# Designing a minibinder against a putative pterin-4-alpha-carbinolamine dehydratase

How does a small protein cover a surface where greasy side chains sit among histidines and charged groups? It has to shield the nonpolar atoms from water without stranding the polar ones. That is the problem at this largely helical site on a putative pterin-4-alpha-carbinolamine dehydratase.

Target sequence: MAVEPLSAKEIEDRLAELPGWSLDGDRLTRTYRLPSHFAATALVVHVARIQDELDHHSDLTLGYHTVSLSVHTHSAGGTVTEKDFELARRVEDIAPGHGPH

Starting minibinder, 92 residues: ENEIKVDEDEVLEKAEEKMRKYLKEHGGKPSHAYHDELNDDTDFAVIIMPKNKKFYRATVLLGKKGSDKIQLYEIEAKREGDNFKILSFRRL

Computed backbone of the complex, before any changes:
């Protein structure tokens, strides 16, 4: 089933509920800072398993003390859809257990 | 020198402690992670992920401090009340 791109207004409304997430061009972005490289690695593993569970994957970058996500829906022409927000919400739900700041 | 030398009984015991804590604090969902130390030289994290109401998967990560070594384990478990029956525990 094709997934429709969200309008600018729809994106704005959903982002209001996800502090720390932003729209950067046609992607949702979020960077978490972790207290160590090990903690950042653990968050990457957790997010990867969520992405597999949702069957919705994004660019995920591990830095020394950071994890960055850049999320969009390729099948919708490389734009933001409700699937991107579902992933963002799931990641926000589990991130506190890893101790980001 | 591709592995972190540990007592695997201690790894499993600490993971089980966190899994019991997970049931008490979160009731079995959503997925959650705990961070701790296995010992002075080894960081520990466990990621607990429900497969359904009865079956759970936990991924354990160990990291040796001051090195790039990471070691992973997978636990499959069945929930029994406020505890788990461990079905498997293996190094990845």
């Amino acid at each position: 089933m094709a997934v429709e791109p969200l309008s600018a207004k729809e994106i704005e409304d959903r982002l209001a509920e996800l502090p720390g997430w932003s729209l950067d061009g046609d992607r949702l972005t979020r960077t978490y800072r972790l207290p160590s490289h090990f903690a950042a690695t653990a968050l990457v593993v957790h997010v990867a398993r969520i992405q597999d569970e949702l069957d919705h994957h994004s660019d995920l970058t591990l830095g020394y003390h950071t994890v960055s996500l850049s999320v969009h829906t390729h099948s919708a022409g490389g734009t933001v859809t409700e699937k991107d927000f579902e992933l963002a919400r799931r990641v926000e739900d589990i991130a506190p257990g890893h101790g980001p700041h | 020198e591709n592995e972190i030398k540990v007592d695997e009984d201690e790894v499993l015991e600490k993971a089980e402690e966190k899994m019991r804590k997970y049931l008490k604090e979160h009731g079995g969902k959503p997925s959650h992670a705990y961070h701790d130390e296995l010992n002075d030289d080894t960081d520990f994290a466990v990621i607990i992920m429900p497969k359904n109401k009865k079956f759970y998967r936990a991924t354990v990560l160990l990291g040796k401090k001051g090195s790039d070594k990471i070691q992973l384990y997978e636990i499959e478990a069945k929930r029994e009340g406020d505890n788990f029956k461990i079905l498997s525990f293996r190094r990845l």

The binder lays a sheet against the target's helices. Its D43, A45, L61 and I70 surround target F38, its I47 meets target V45 and H46, and its A33 and H35 reach target H98.

Every structure and every verdict on binding here is computed, not measured. At each step, a script makes changes to the best design so far, the incumbent.

1. What do A33S and D43S do in the binder's first and second strands? Prediction: The pair is tolerated, with no real gain, so the starting design stays. S33 keeps alanine's contact with target H98 and adds hydrogen bonds to that residue and the backbone of G97. S43 touches target F38, as aspartate does. The new bonds may only repay the cost of taking a hydroxyl out of water.

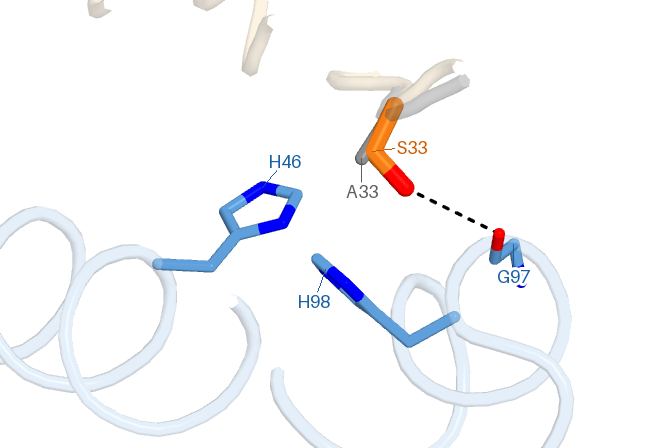
A33S near target H46, G97 and H98, with the old side chain in gray, the new one in orange and target residues in blue. These views use one predicted model apiece and draw its polar contacts as dashes; the description keeps to bonds found in a majority of the models.

2. What if the binder takes D43V and, in its third strand, G63W? Prediction: This is a poorer predicted binder and is set aside. In the incumbent, D43 rests against target F38 and G63 just grazes it. The variant cannot be placed reliably, so its contacts are unknown, but tryptophan may be too large for a spot that holds glycine.

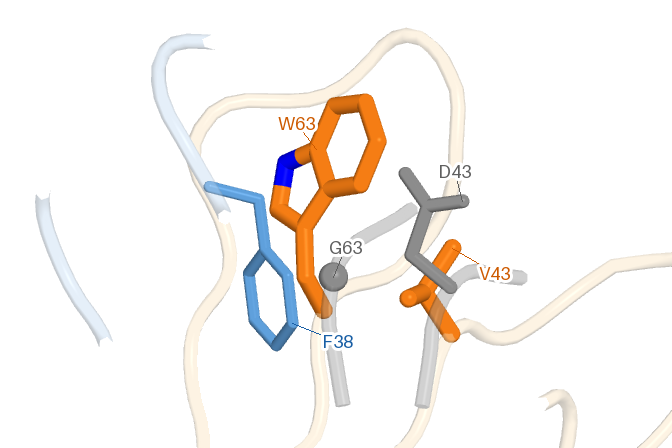
D43V and G63W beside target F38.

3. How does the binder's sheet respond to A45L and L61P? Prediction: The changes are damaging, and neither is kept. Both original residues touch target F38, and L61 also meets target A42 and V45. No dependable binding position emerges for the variant. Proline lacks the backbone NH used in strand pairing, and the new leucine could crowd F38, so either might be responsible.

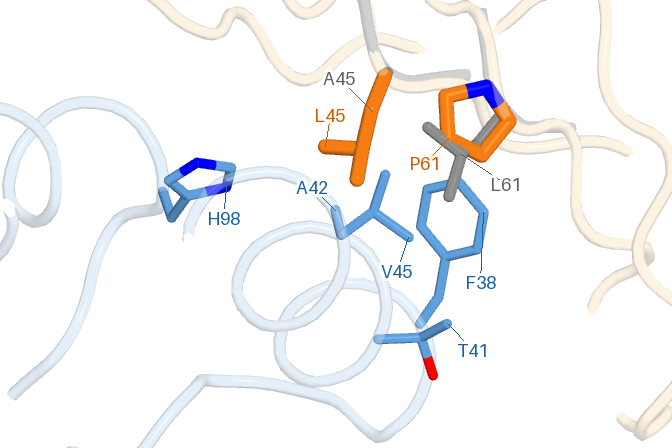
L61P and A45L, laid onto the earlier design's pose, with target F38, T41, A42, V45 and H98.

4. What comes of D43N with L72M, in the binder's fourth strand? Prediction: Predicted affinity rises sharply, making this the incumbent. N43 stays against target F38, while M72 reaches target V45 from a position that had no lasting contact. Binder H35 also picks up target F38, and binder I70 picks up T41. Methionine's flexible reach and a neutral amide beside the aromatic ring could both help. Losing the charge seems an incomplete explanation, since D43S also removes it in step 1.

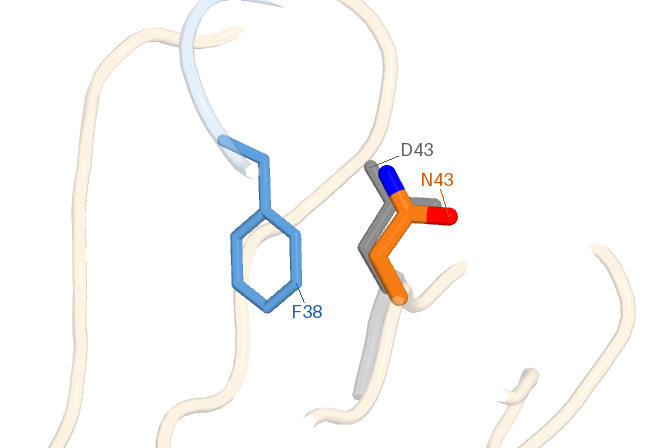
D43N next to target F38.

5. What happens when A33S is paired with M49D, in the binder's second strand? Prediction: The variant is expected to be a much weaker binder and is dropped. The incumbent's A33 and M49 lie against target H98 and R49, but the variant finds no trustworthy placement. Because A33S is tolerated in step 1, suspicion falls on M49D. Despite its complementary charge, short aspartate may be a poor substitute for methionine's packing against arginine.

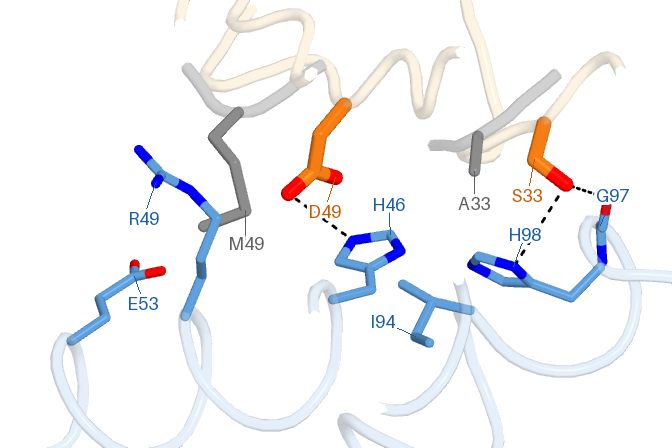
A33S and M49D among target H46, R49, E53, I94, G97 and H98.

6. How do D68E, in a binder loop, and E74I, in the fourth strand, fare? Prediction: They are very harmful, so the incumbent holds. Beforehand, D68 touches target H37 and hydrogen-bonds to Y64, while E74 forms a salt bridge with target R49. Afterward, the binding position is uncertain. Isoleucine cannot form that bridge, and the longer glutamate may fit the loop differently, but their effects cannot be separated.

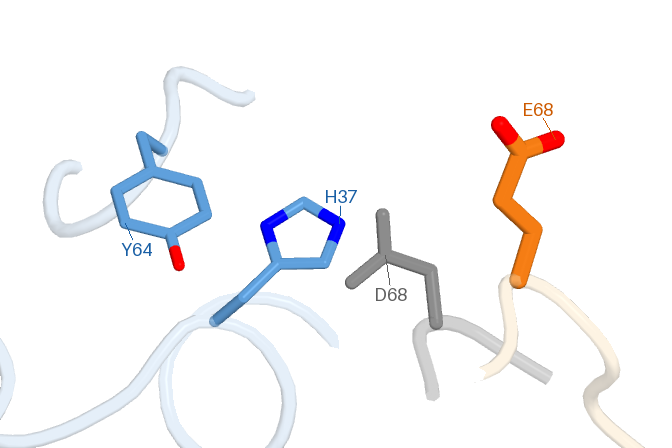
D68E with target H37 and Y64.

7. What about E37S in the binder's first strand and N52D in a loop? Prediction: Predicted affinity falls steeply, and the pair is discarded. Neither position holds a contact with the target before or after. Elsewhere, binder H35 loses target F38, and binder L61 and I70 lose target T41. This suggests an indirect shift, though the contacts do not reveal its cause.

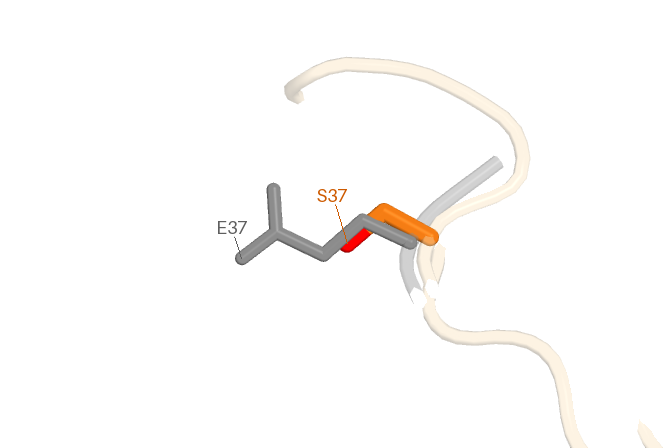
E37S, with no target residue close enough to draw.

8. What follows from E13K in the binder's first helix and K69L in a loop? Prediction: The result is a better predicted binder and becomes the incumbent. Neither the old nor the new side chains engage the target steadily, so contacts leave the gain unexplained. The salt bridge from binder E74 to target R49 disappears, suggesting that it is dispensable here.

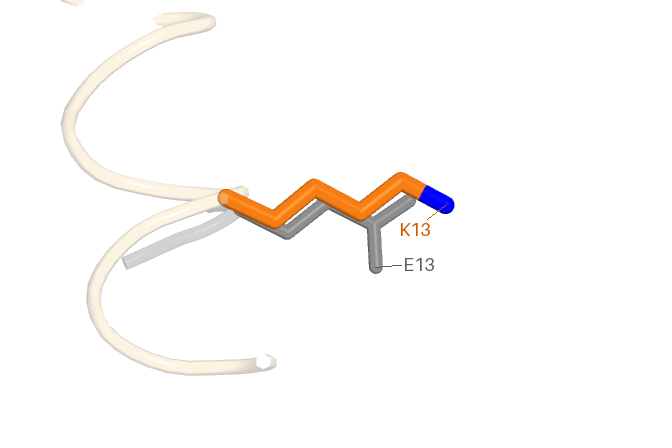
E13K, which has no target residue near enough to show.

9. What is the effect of F44V and I47V in the binder's second strand? Prediction: Together they are severely damaging and go no further. In the incumbent, I47 sits against target V45 and H46, while F44 only brushes target F38. The variant has no reliable pose. Valine at 47 may leave a gap at the interface, and losing the ring at 44 may weaken the binder's own fold.

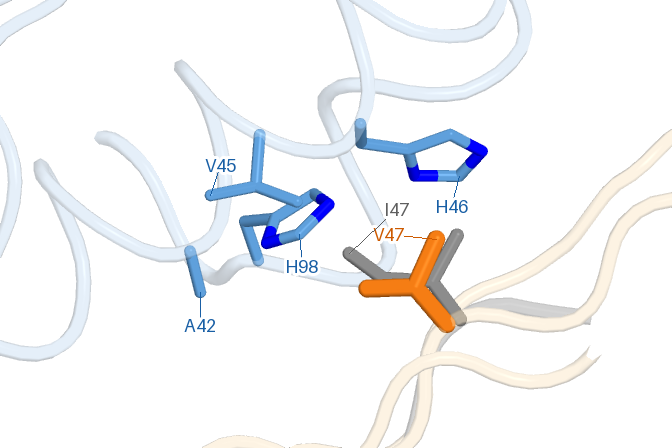
I47V with target A42, V45, H46 and H98.

10. Where do H26K, in the binder's first helix, and H32W, in its first strand, lead? Prediction: The pair is advantageous and is carried forward. H32 hardly reaches target H46, whereas W32 spreads across target I94, P96 and G97. A broad indole suits this patch of nonpolar side chains and accessible backbone. Position 26 has no regular target contact either way, so tryptophan is the likelier contributor, although it is not tested alone.

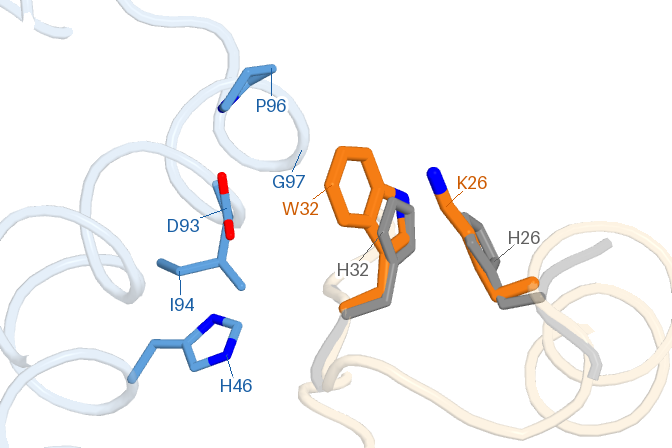
H32W and H26K, shown with target H46, D93, I94, P96 and G97.

11. Suppose the binder takes S31L, in a loop, and the adjacent W32R? Prediction: A far poorer predicted binder results, and the incumbent stays. L31 touches target G97 but gives up serine's hydrogen bond to H46. R32 keeps target I94 and loses P96 and G97, while binder D68 loses target H37. Salt bridges appear from binder R32 and K29 to target D93, and from binder E74 to target R49. Such pairs compete with water and apparently cannot make up for the losses.

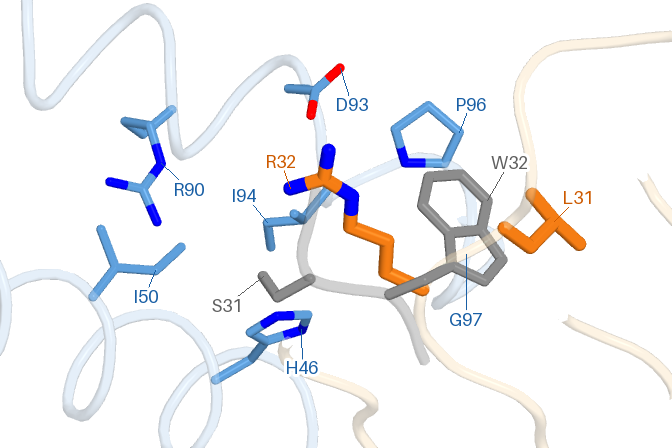
W32R and S31L amid target residues including H46, D93, I94, P96 and G97.

12. What do H35L and D68A mean for the binder? Prediction: They are harmless but do not displace the incumbent. L35 touches target A39 and H98, without histidine's hydrogen bond to H98 or its contact with F38. A68 lets go of target H37 and Y64, while binder L61 gains target V45. Either the lost contacts are worth little or the new packing offsets them.

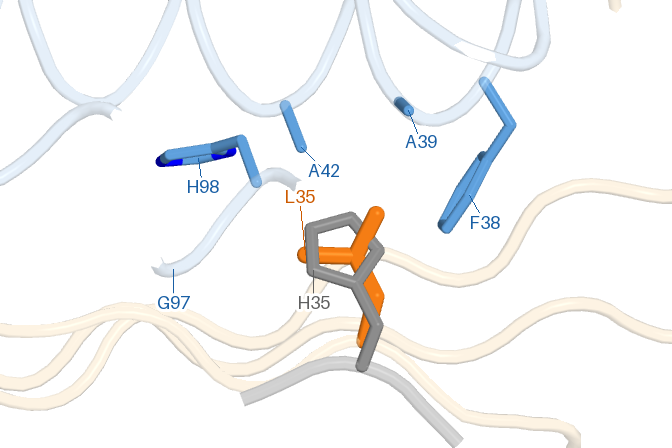
H35L near target F38, A39, A42, G97 and H98.

13. And if H35L comes with L61F, in the binder's third strand? Prediction: Modelled affinity drops a long way, and the variant is rejected. L35 behaves as in step 12. F61 keeps target F38 and A42 but trades T41 for V45, and binder S31 and D68 add packing against target H46 and Y64. With H35L tolerated earlier, phenylalanine is the main suspect: its rigid ring may fit this space less well than leucine.

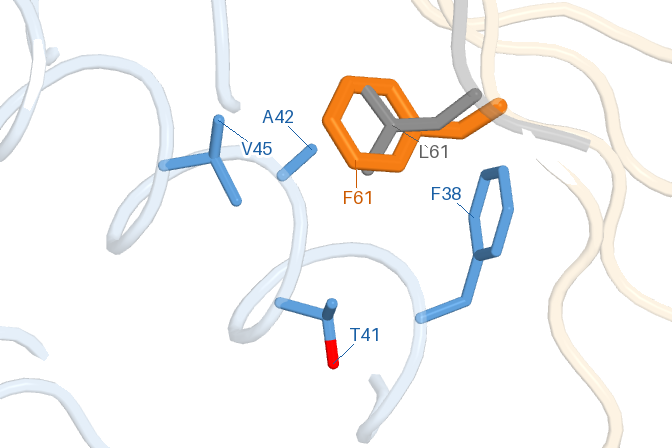
L61F facing target F38, T41, A42 and V45.

14. How does the binder do with W32Y alongside H35L? Prediction: This combination is strongly harmful and is not retained. Y32 touches only target G97, giving up tryptophan's hold on I94 and P96. L35 again meets target A39 and H98, while binder L61 gains target V45 and binder D68 loses H37. The smaller aromatic probably cannot span the patch, a reading consistent with arginine's partial coverage in step 11.

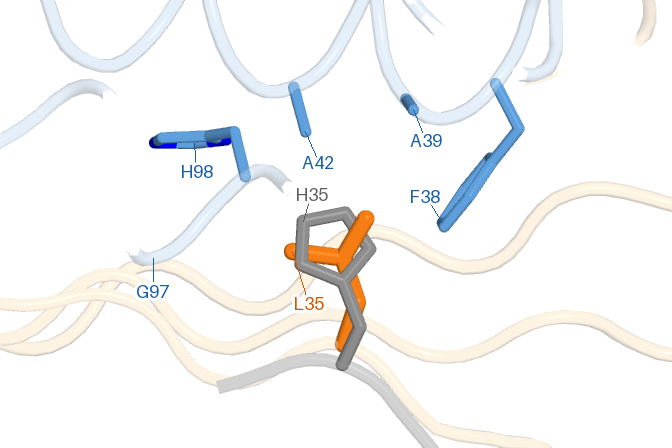
H35L with target F38, A39, A42, G97 and H98 around it.

15. What happens with F44Y and L61N in the binder's sheet? Prediction: Binding is expected to be far weaker, leaving the incumbent in place. Y44 skims target F38 just as phenylalanine does. N61 retains F38 but loses target T41 and A42. Binder H35 also loses F38, although binder E74 regains its bridge to target R49. A polar amide seems ill suited to leucine's nonpolar seat, though an effect of tyrosine on the fold remains possible.

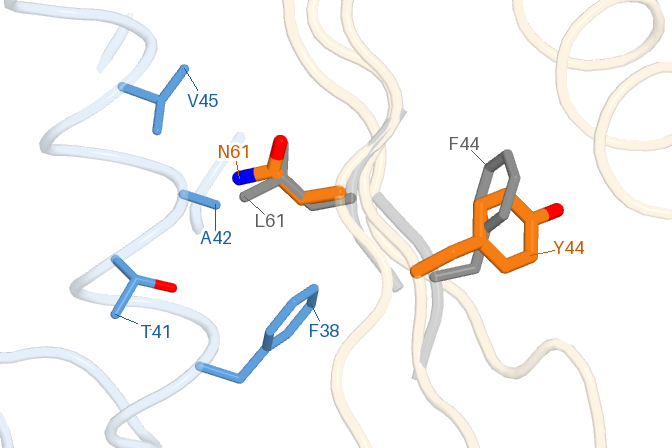
L61N and F44Y alongside target F38, T41, A42 and V45.

16. What do I47L and D68S bring to the binder? Prediction: Predicted affinity is about level, so the incumbent remains. L47 covers target V45 and H46 as isoleucine does, and binder L61 gains V45. S68 gives up target H37 and Y64, echoing step 12. An equally large aliphatic side chain seems sufficient at 47, and the loop contacts look optional.

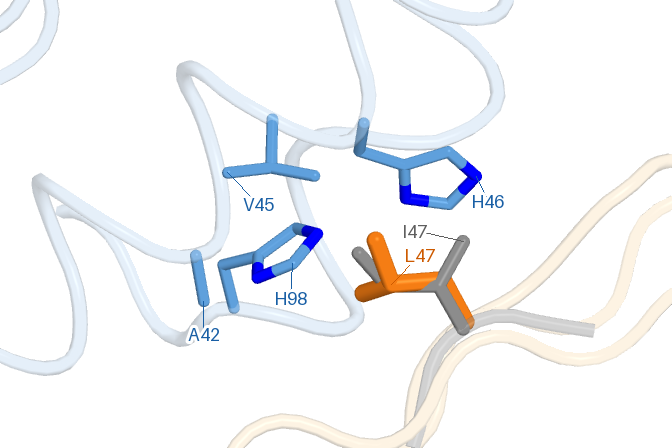
I47L close to target A42, V45, H46 and H98.

17. How do R57Y and L62V play out in the binder's third strand? Prediction: The pair is tolerated, with no clear advantage, and is not adopted. Y57 packs against target R49, replacing an arginine that puts like charges close together. Position 62 stays at the fringe of target F38, and binder D68 adds packing against target Y64. The charge repulsion may cost little to begin with, perhaps because water screens it.

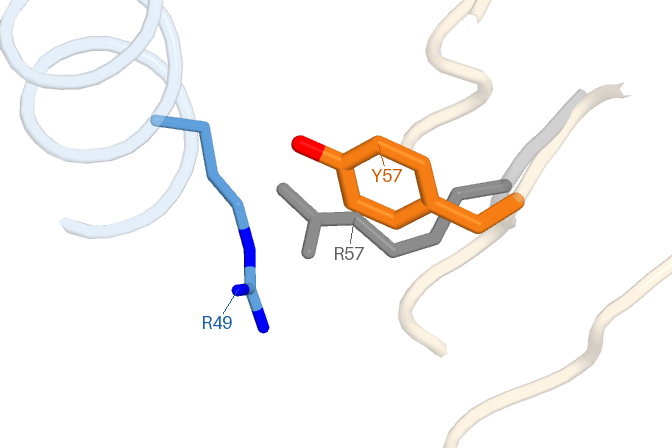
R57Y beside target R49.

The best design overall comes from step 10 and is a far better predicted binder than the start, with a confidently modelled interface. It carries E13K, H26K, H32W, D43N, K69L and L72M.

Final sequence: ENEIKVDEDEVLKKAEEKMRKYLKEKGGKPSWAYHDELNDDTNFAVIIMPKNKKFYRATVLLGKKGSDLIQMYEIEAKREGDNFKILSFRRL

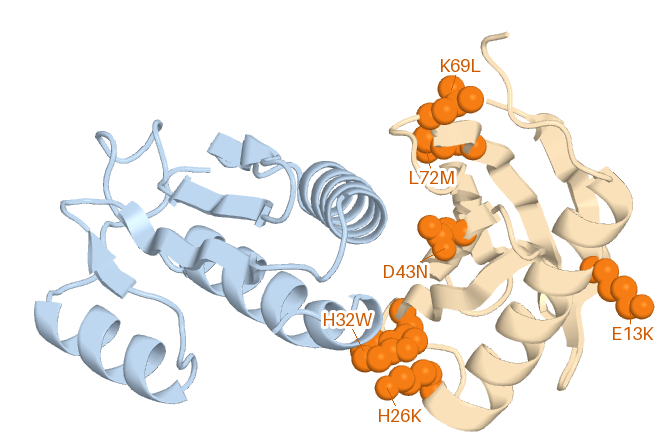
The final complex, with the target in pale blue, the binder in pale orange and side chains that differ from the start as orange spheres.

So what does this target want? The predictions favor a sheet that fits closely over target F38, T41, A42 and V45. On the binder, that means leucine at 61, isoleucine or leucine at 47, and A45 and I70 around the target's aromatic ring. N43 and M72 are favored as a pair. Tryptophan at binder position 32 extends the interface over target I94, P96 and G97, while binder M49 against target R49 and binder S31 bonded to target H46 look worth keeping. Binder K13 and L69 help together for reasons the contacts do not show, and positions 35, 57 and 68 allow some variation.

Since all changes come in pairs, the warnings are inferences. The predictions argue against proline, asparagine or phenylalanine at binder position 61, smaller or charged replacements for W32, aspartate at 49, and trimming 44 and 47 together. Even positions that do not touch the target need care. Extra salt bridges and hydrogen bonds bring no dependable gain here, and the predictions lean instead toward nonpolar side chains sized to the patches they cover.